This site asks a binder to solve two chemical problems side by side: cover a hydrophobic patch on the target's strands, and satisfy the acidic and amide groups in and around the neighbouring loops. The target is a proteinase inhibitor I42 chagasin domain-containing protein from Aquimarina, and the binder is a 117-residue nanobody. All structures and binding effects here are inferred by computation, not observed.

Target sequence: MKHIICIIFCILSLNTINAQDSTKVEAPKIITKLKLGQTLDFNSTSIKFLRVTEDSRCPSGVNCIWAGQAKLIIGIYENDTLKEEKELVFGVKGINPKRMEEVFTIDKKTIYGYTVSPYPKDKEKIAPENYYLELVVK

Starting nanobody: DVQLVESGGGVVQPGGSLRLSCVASGYGVDANSMGWYRQAPGKEREKVAHIDKSGTTYYADSAKGRFTISRDESKNTVYLQMNSLRPEDTAAYYCRAGRIEYLKGYWGQGTLVTVSS

Structure prediction before any mutation:
């Protein structure tokens, strides 16, 4: 079923400024996964997921008083030289639960840590080799 | 937009040499860093060498003393001279233009290097 009503409505709006063209959308986000111990190389700059220092997140299937958090360390290298170790924190209660963790900024673009996986389940400990960090560019 | 085209791969005997080329369009090879990466079957892609914006070169331990990265700005081309090739150098070789704000960067399609007797 095709309705002609939309076409007629657009024609009747000749007196309004056309504001339908927006070009302010940023370049597409690219999500990639970085395993614990893995390095993501960009020629001169590289980022390594060095270690997880805390994982107190409340497991699925468990009742907890607090949601908990995961803390991890990222190494930022320039020309294969470590320049900075940076702590990322996920699952922190309350201030901005949608906040991504900033990793690195250059030329008005920023790489963020989006989430750390897997999420804990029941009483099982996550084996270190199973951790990965999802990265995005904004 | 940005295109990178690798060439120069082939089959060579151990101890031989190959020169890989990466011709860029839509991107100046001196505008930012450029790098060479390789991926052997069943392995993760690894950086072999890179040249930074200033022209300084850097090498993975597996490449030091055997490989040389260079660029020719007049041809908008980056090279990888590979000498003393070994069977473990067998891989697909990829050129990359590095803009950090794009996690994946810009990649070529790759050129295959096979080192076997």
């Amino acid at each position: 079923m095709k309705h002609i009503i939309c076409i007629i409505f657009c024609i009747l709006s000749l007196n309004t400024i056309n504001a339908q063209d927006s070009t302010k959308v940023e370049a597409p986000k690219i999500i990639t996964k970085l395993k614990l111990g893995q390095t993501l190389d960009f020629n001169s700059t590289s980022i390594k997921f060095l270690r997880v220092t805390e994982d107190s997140r409340c497991p699925s299937g468990v009742n907890c008083i607090w949601a908990g958090q995961a803390k991890l360390i990222i190494g930022i290298y320039e020309n294969d030289t470590l320049k900075e170790e940076k702590e990322l924190v996920f699952g922190v209660k309350g201030i901005n639960p949608k906040r991504m963790e900033e990793v690195f900024t250059i030329d008005k673009k920023t790489i963020y840590g989006y989430t750390v996986s897997p999420y804990p389940k029941d009483k099982e400990k996550i084996a270190p080799e199973n951790y990965y960090l999802e990265l995005v560019v904004k | 937009d940005v295109q990178l085209v690798e060439s120069g791969g082939g089959v060579v005997q151990p101890g031989g040499s190959l020169r890989l080329s990466c011709v860029a369009s839509g991107y100046g090879v001196d505008a930012n860093s450029m790098g060479w990466y390789r991926q052997a079957p069943g392995k993760e892609r690894e950086k072999v060498a890179h040249i930074d914006k200033s022209g300084t070169t850097y090498y993975a331990d597996s490449a030091k003393g055997r490989f040389t990265i260079s660029r020719d700005e007049s041809k908008n081309t980056v090279y990888l001279q590979m000498n003393s090739l070994r069977p473990e150098d067998t891989a697909a070789y990829y050129c990359r233009a590095g803009r950090i704000e794009y996690l994946k960067g810009y990649w070529g399609q790759g050129t295959l290097v096979t080192v076997s007797s």

Numbering is sequential along each chain, with no antibody scheme. In the starting model, the binder's Ser33, Tyr37, Lys47, His50, Tyr58 and Arg96 form a polar network with target Asp41, Asn43, Asn79 and Asp80. Its CDR3 residues Ile100 and Leu103 cover the patch around target Phe42. Each candidate carries substitutions in the binder and is compared with the baseline, the best design up to that point.

## Candidate 1

The p.Arg96Ile + p.Leu103Phe variant is predicted to bind far less tightly than the baseline. In CDR3, Arg96 hydrogen-bonds to the backbone of target Asp41, while Leu103 lies against target Phe42, Ile111 and Val137. Isoleucine cannot donate that bond, and phenylalanine may crowd the patch. No reliable pose emerges, so neither explanation can be checked.

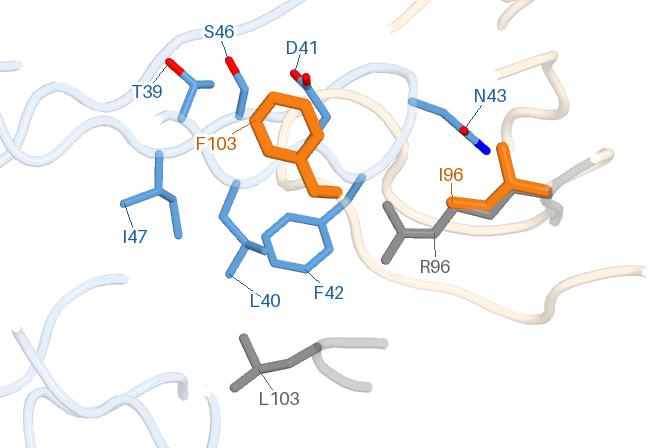
p.Arg96Ile + p.Leu103Phe overlaid on the baseline pose near target Asp41, Phe42 and Asn43, with old side chains gray, new ones orange and target residues blue. These views use one predicted model apiece and draw its polar contacts as dashes; the text goes by what most predictions agree on, which may be fewer bonds.

## Candidate 2

p.Leu103Tyr + p.Lys104Ile leaves the predicted hold on the target much looser. Lys104 only grazes target Ile30, so suspicion falls on putting a larger, hydroxyl-bearing ring in Leu103's nonpolar seat. The variant's placement is too uncertain to confirm this.

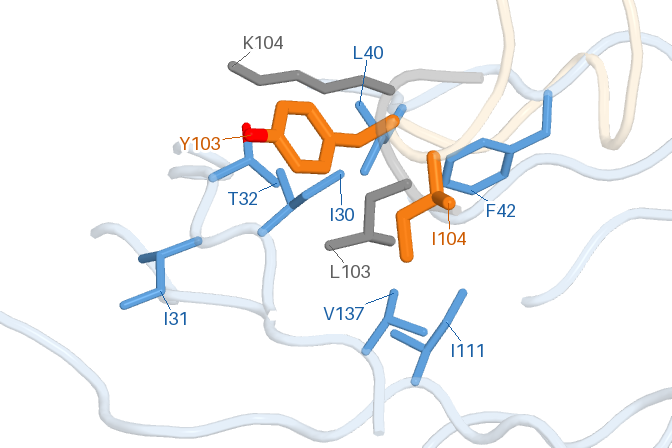
p.Leu103Tyr + p.Lys104Ile overlaid on the baseline pose near target Ile30, Phe42 and Ile111.

## Candidate 3

In silico, the affinity of p.Gly35Thr + p.Arg96Ser declines, and the model settles on no dependable pose. Serine is probably too short to replace Arg96's bond to target Asp41. Threonine also adds bulk in CDR1, where Gly35 just brushes target Asn43.

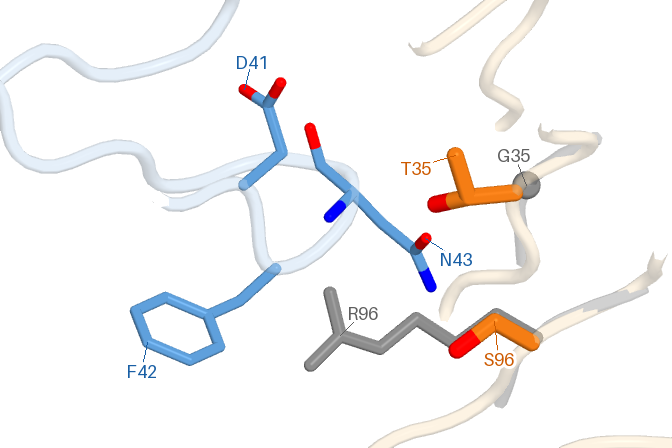
p.Gly35Thr + p.Arg96Ser overlaid on the baseline pose near target Asp41, Phe42 and Asn43.

## Candidate 4

Against the target, p.Ser33Asn + p.Glu101Phe + p.Leu103Val is predicted to perform far worse than the baseline. It alters Ser33's hydrogen-bonding side chain at target Asn43, removes the acid beside target Lys109 and shortens Leu103. Any of these could matter, and the new contacts cannot be placed with confidence.

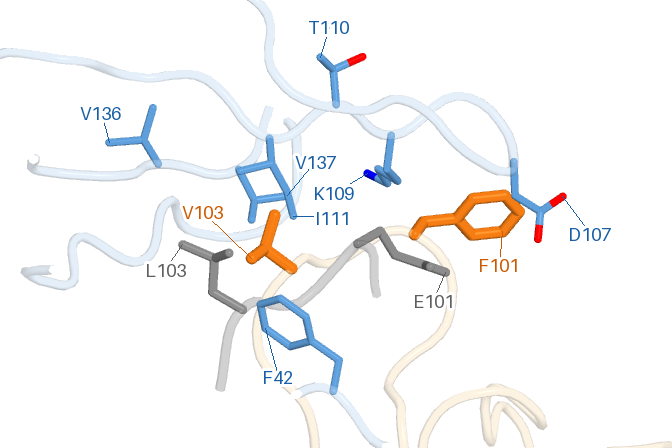
p.Glu101Phe + p.Leu103Val overlaid on the baseline pose near target Phe42, Lys109 and Val137.

## Candidate 5

For p.Ser33Thr + p.Ile100Phe, predicted binding is lower, with no trustworthy pose. Threonine retains the hydroxyl that Ser33 offers target Asn43. The larger change is at Ile100, which nestles among target Phe42, Phe104, Ile106 and Ile111, where a rigid ring may not fit.

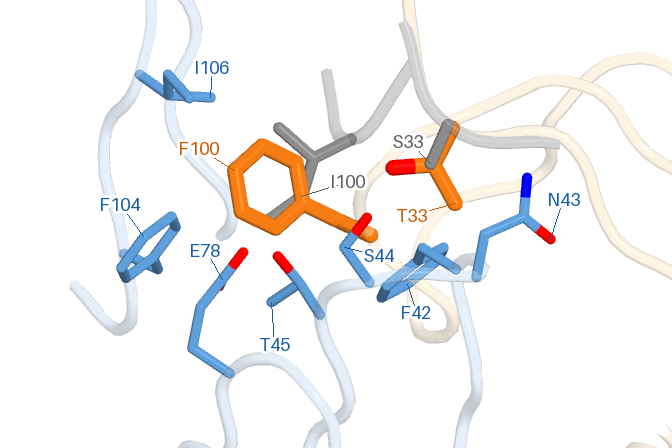
p.Ser33Thr + p.Ile100Phe overlaid on the baseline pose near target Phe42, Asn43, Phe104 and Ile106.

## Candidate 6

With p.Met34Thr + p.Ile100Phe, predicted binding moves sharply downward, and the pose is again unresolved. Met34 has only a glancing contact with target Asn43. Phe100 has now fared poorly with two different partners, suggesting that hydrophobicity needs the appropriate shape here.

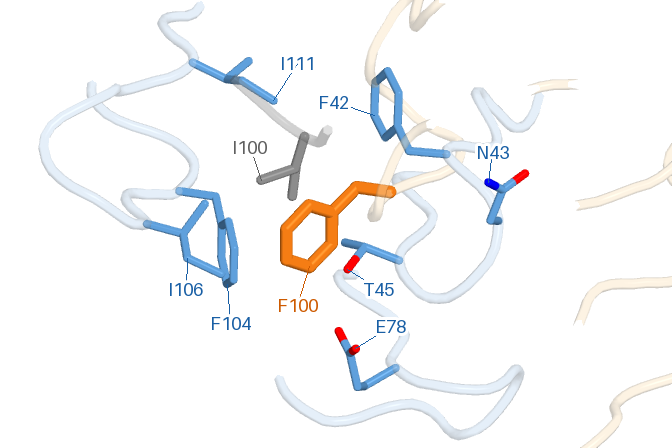
p.Ile100Phe overlaid on the baseline pose near target Phe42, Phe104, Ile106 and Ile111.

## Candidate 7

The p.Met34Tyr + p.Arg96Lys + p.Gly98Ala variant may well bind more tightly than the baseline, by prediction. Lys96 keeps the bond to target Asp41's backbone and adds a salt bridge to its carboxylate, though Arg96's contacts with target Phe42 and Asn43 go. Ala98 rests a methyl group on target Phe42, which glycine scarcely reached, while Tyr34 stays as marginal as methionine. These gains plausibly outweigh some lost contacts at binder Ser33 and Tyr37. All three substitutions enter the baseline.

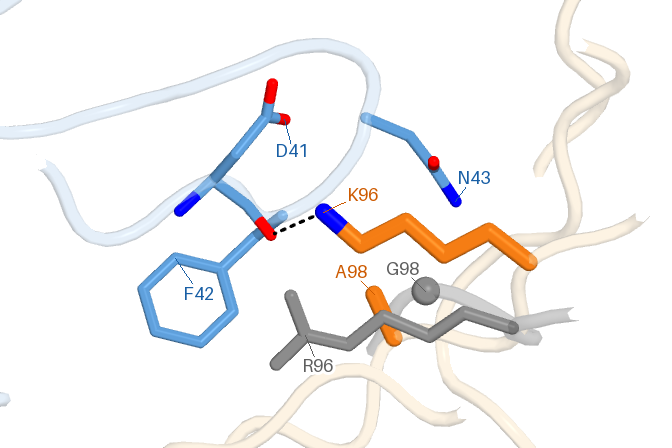
p.Arg96Lys + p.Gly98Ala beside target Asp41, Phe42 and Asn43.

## Candidate 8

p.Gly35Asn + p.Glu101Asp leaves the modelled hold far looser, without a credible pose. Gly35 skims target Asn43, and Glu101 now only skims target Ile30, Lys109 and Val137, so lost contacts explain little. As with Thr35, there may be no room for a side chain in place of glycine.

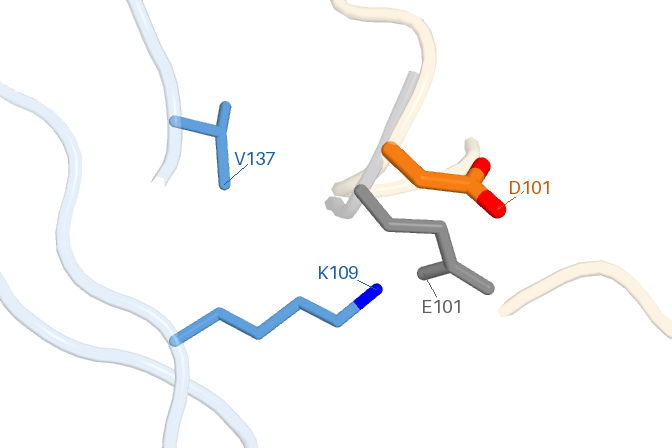
p.Glu101Asp beside target Lys109 and Val137.

## Candidate 9

In silico, the affinity of p.Asn32Leu + p.Gly105Met improves on the baseline. Leu32 gives up Asn32's hydrogen bond to target Asp107 and finds no lasting contact. Met105, however, reaches target Phe42, where glycine offered nothing, and its flexible nonpolar chain suits an aromatic face. Binder Tyr37 also gains a hydrogen bond to target Asp41, and His50 one to the backbone of target Asn43. Both substitutions are carried forward.

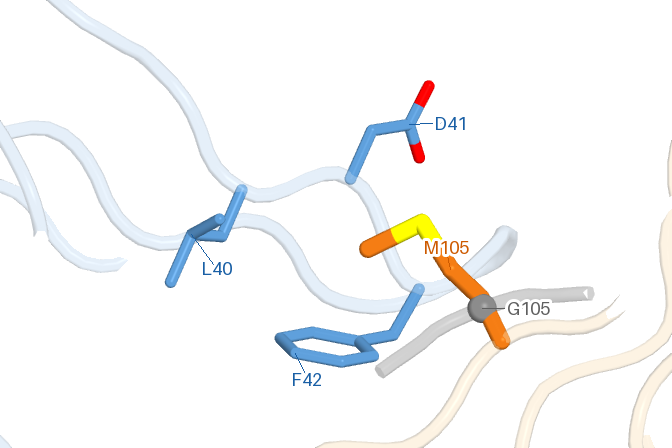
p.Gly105Met beside target Leu40, Asp41 and Phe42.

## Candidate 10

Against the target, p.Tyr58Pro + p.Glu101Tyr + p.Tyr102Phe is expected to perform far worse. In CDR2, Pro58 still touches target Asn79 but loses Tyr58's hydrogen bond to target Asp80. Tyr101 stays on target Lys109 and removes a like-charge approach to target Asp107, while Phe102 leaves target Lys109 for Ile30. Binder Lys96 loses its salt bridge, so the weakened polar network may outweigh any relief from repulsion.

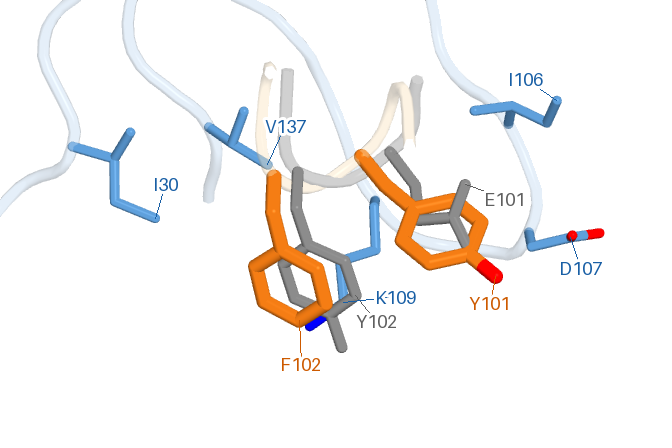
p.Glu101Tyr + p.Tyr102Phe beside target Ile30, Asp107 and Lys109.

## Candidate 11

For p.Ser33Phe + p.His50Phe, computed binding is much lower. Ser33 hydrogen-bonds to target Asn43, and His50 to target Asn43 and Asn79. Both phenylalanines still touch target Asn43, and Phe33 reaches target Asp107, but all those bonds vanish, along with binder Tyr37's to Asn43. Covering an amide without supplying polar partners is probably costly.

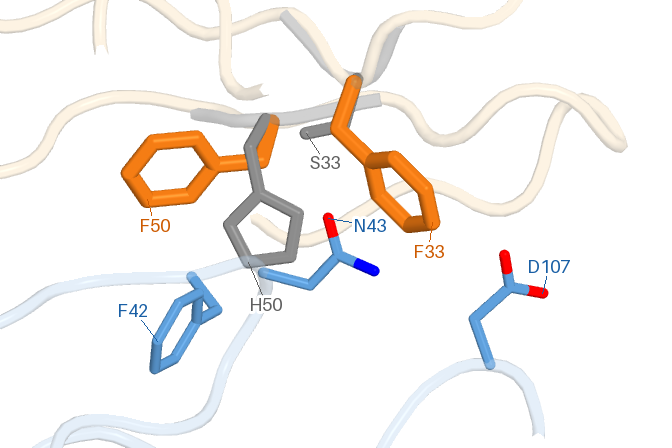
p.Ser33Phe + p.His50Phe beside target Phe42, Asn43 and Asp107, with the earlier binder overlaid on the new pose.

## Candidate 12

With p.Tyr34Met + p.Lys96Arg, predicted binding heads steeply downward. Both starting residues return, and no reliable pose results. Tyr34 hardly meets target Asn43 whereas Lys96 pairs with target Asp41, making the lysine the likelier loss, although position 34 could shape CDR1 indirectly.

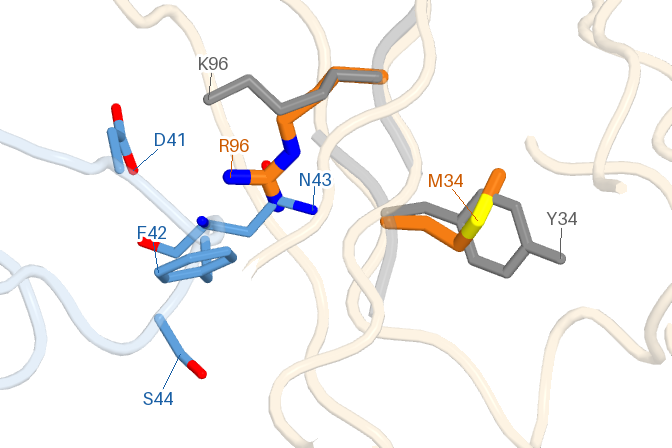
p.Tyr34Met + p.Lys96Arg overlaid on the baseline pose near target Asp41, Phe42 and Asn43.

## Candidate 13

The p.Tyr102Met + p.Leu103Thr variant is predicted to bind far less tightly, and its placement is uncertain. Tyr102 lies against target Lys109, and Leu103 now spans target Thr32, Phe42, Ile111, Leu135, Val136 and Val137. A small, polar threonine probably cannot cover that surface.

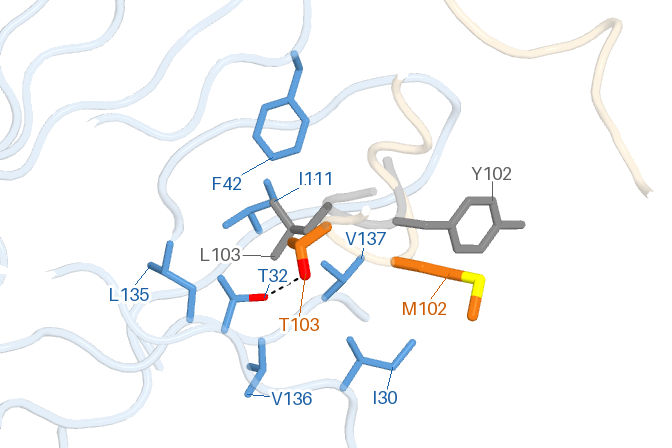
p.Tyr102Met + p.Leu103Thr beside target Phe42, Ile111, Leu135 and Val137.

## Candidate 14

p.Tyr34Pro + p.Lys96Arg + p.Tyr102Phe leaves the predicted hold much looser. Arg96 keeps the salt bridge to target Asp41 and adds bonds to target Asn43, but binder Ser33 and His50 each lose a bond to that asparagine. Phe102 again moves from target Lys109 to Ile30. Pro34 remains peripheral, though it may distort its strand. Arginine's own contacts do not explain the decline.

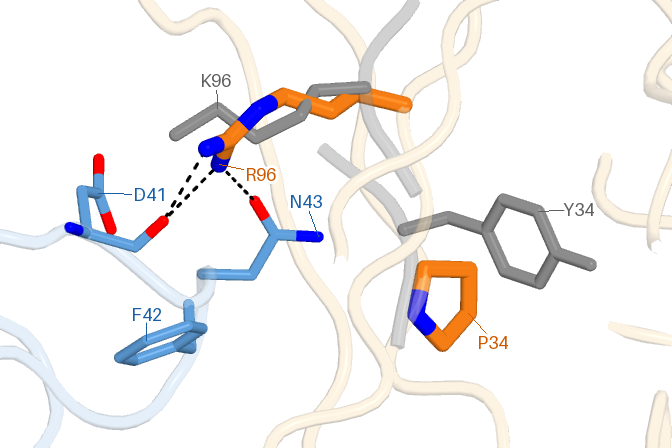
p.Tyr34Pro + p.Lys96Arg beside target Asp41, Phe42 and Asn43.

## Candidate 15

In silico, the affinity of p.Ser33Thr + p.Lys104Glu improves on the baseline. Thr33 preserves serine's bonds to target Asn43, packs against it and adds a hydrogen bond to target Phe42's backbone. Glu104, like the lysine, only grazes target Phe42. Binder Tyr58 gains a bond to target Asn79 and Ile100 reaches target Ile47, while His50 loses its bond to target Asn43's backbone. The contacts point to Thr33, implying that Phe100 was the liability in candidate 5, but the charge reversal may contribute. Both substitutions join the baseline.

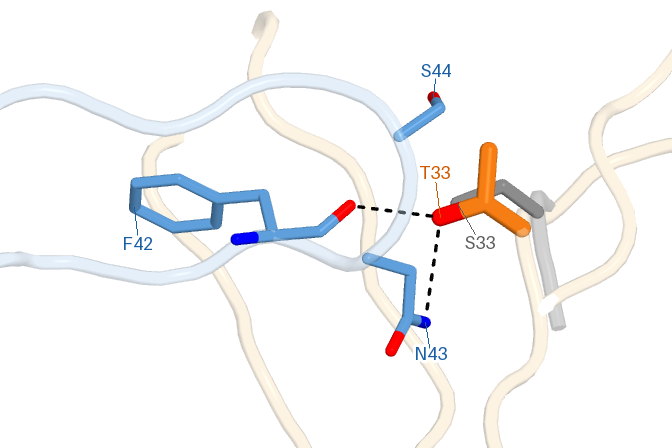
p.Ser33Thr beside target Phe42, Asn43 and Ser44.

## Candidate 16

Against the target, p.Lys96Arg + p.Met105Gly is predicted to perform far worse. Arg96 keeps the bonds to target Asp41 but loses the backbone bond to target Asn43, and Gly105 abandons target Phe42. The pose shifts: binder Thr33 and Tyr37 lose hydrogen bonds at target Phe42 and Asn43, apparently uncompensated by new ones from His50 and Tyr58.

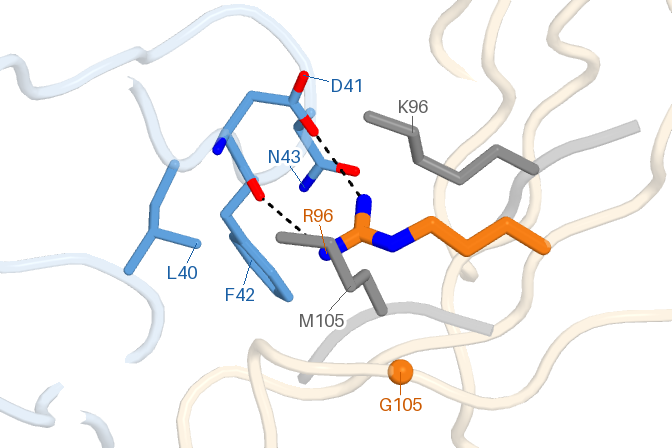
p.Lys96Arg + p.Met105Gly beside target Asp41, Phe42 and Asn43.

## What the predictions favor

The best design is candidate 15, which has a confidently modelled interface and is predicted to bind far better than the start. It carries p.Asn32Leu + p.Ser33Thr + p.Met34Tyr + p.Arg96Lys + p.Gly98Ala + p.Lys104Glu + p.Gly105Met.

Final nanobody: DVQLVESGGGVVQPGGSLRLSCVASGYGVDALTYGWYRQAPGKEREKVAHIDKSGTTYYADSAKGRFTISRDESKNTVYLQMNSLRPEDTAAYYCKAARIEYLEMYWGQGTLVTVSS

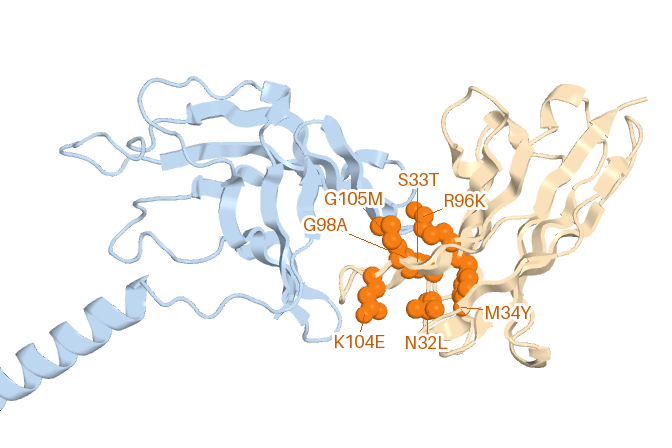
The final complex, with the target pale blue, the binder pale orange and side chains that differ from the start as orange spheres.

No substitution was tested alone, so preferences at single positions are inferences. On the hydrophobic side, the predictions favor surrounding target Phe42 with nonaromatic side chains: Ala98, Ile100, Leu103 and Met105. Every candidate that replaces Ile100 or Leu103 fares worse, whether with a ring or, at 103, something smaller.

On the polar side, they favor a small hydroxyl residue at binder position 33, preferably threonine, and hydrogen-bonding Tyr37, His50 and Tyr58 facing target Asp41, Asn43 and Asn79. Lysines meet the target's acids: binder Lys96 pairs with Asp41, Lys47 with Asp41 and Asp80, and Lys53 with Asp107. Binder Glu101 remains close to the like charge of target Asp107, yet no candidate that replaces it improves.

The changes to avoid, on these predictions, are nonpolar rings in place of the polar partners of target Asn43, prolines at binder positions 34 or 58, side chains at Gly35 and loss of Tyr102. Position 96 is best left as lysine, since every candidate that restores arginine does far worse despite keeping the charge.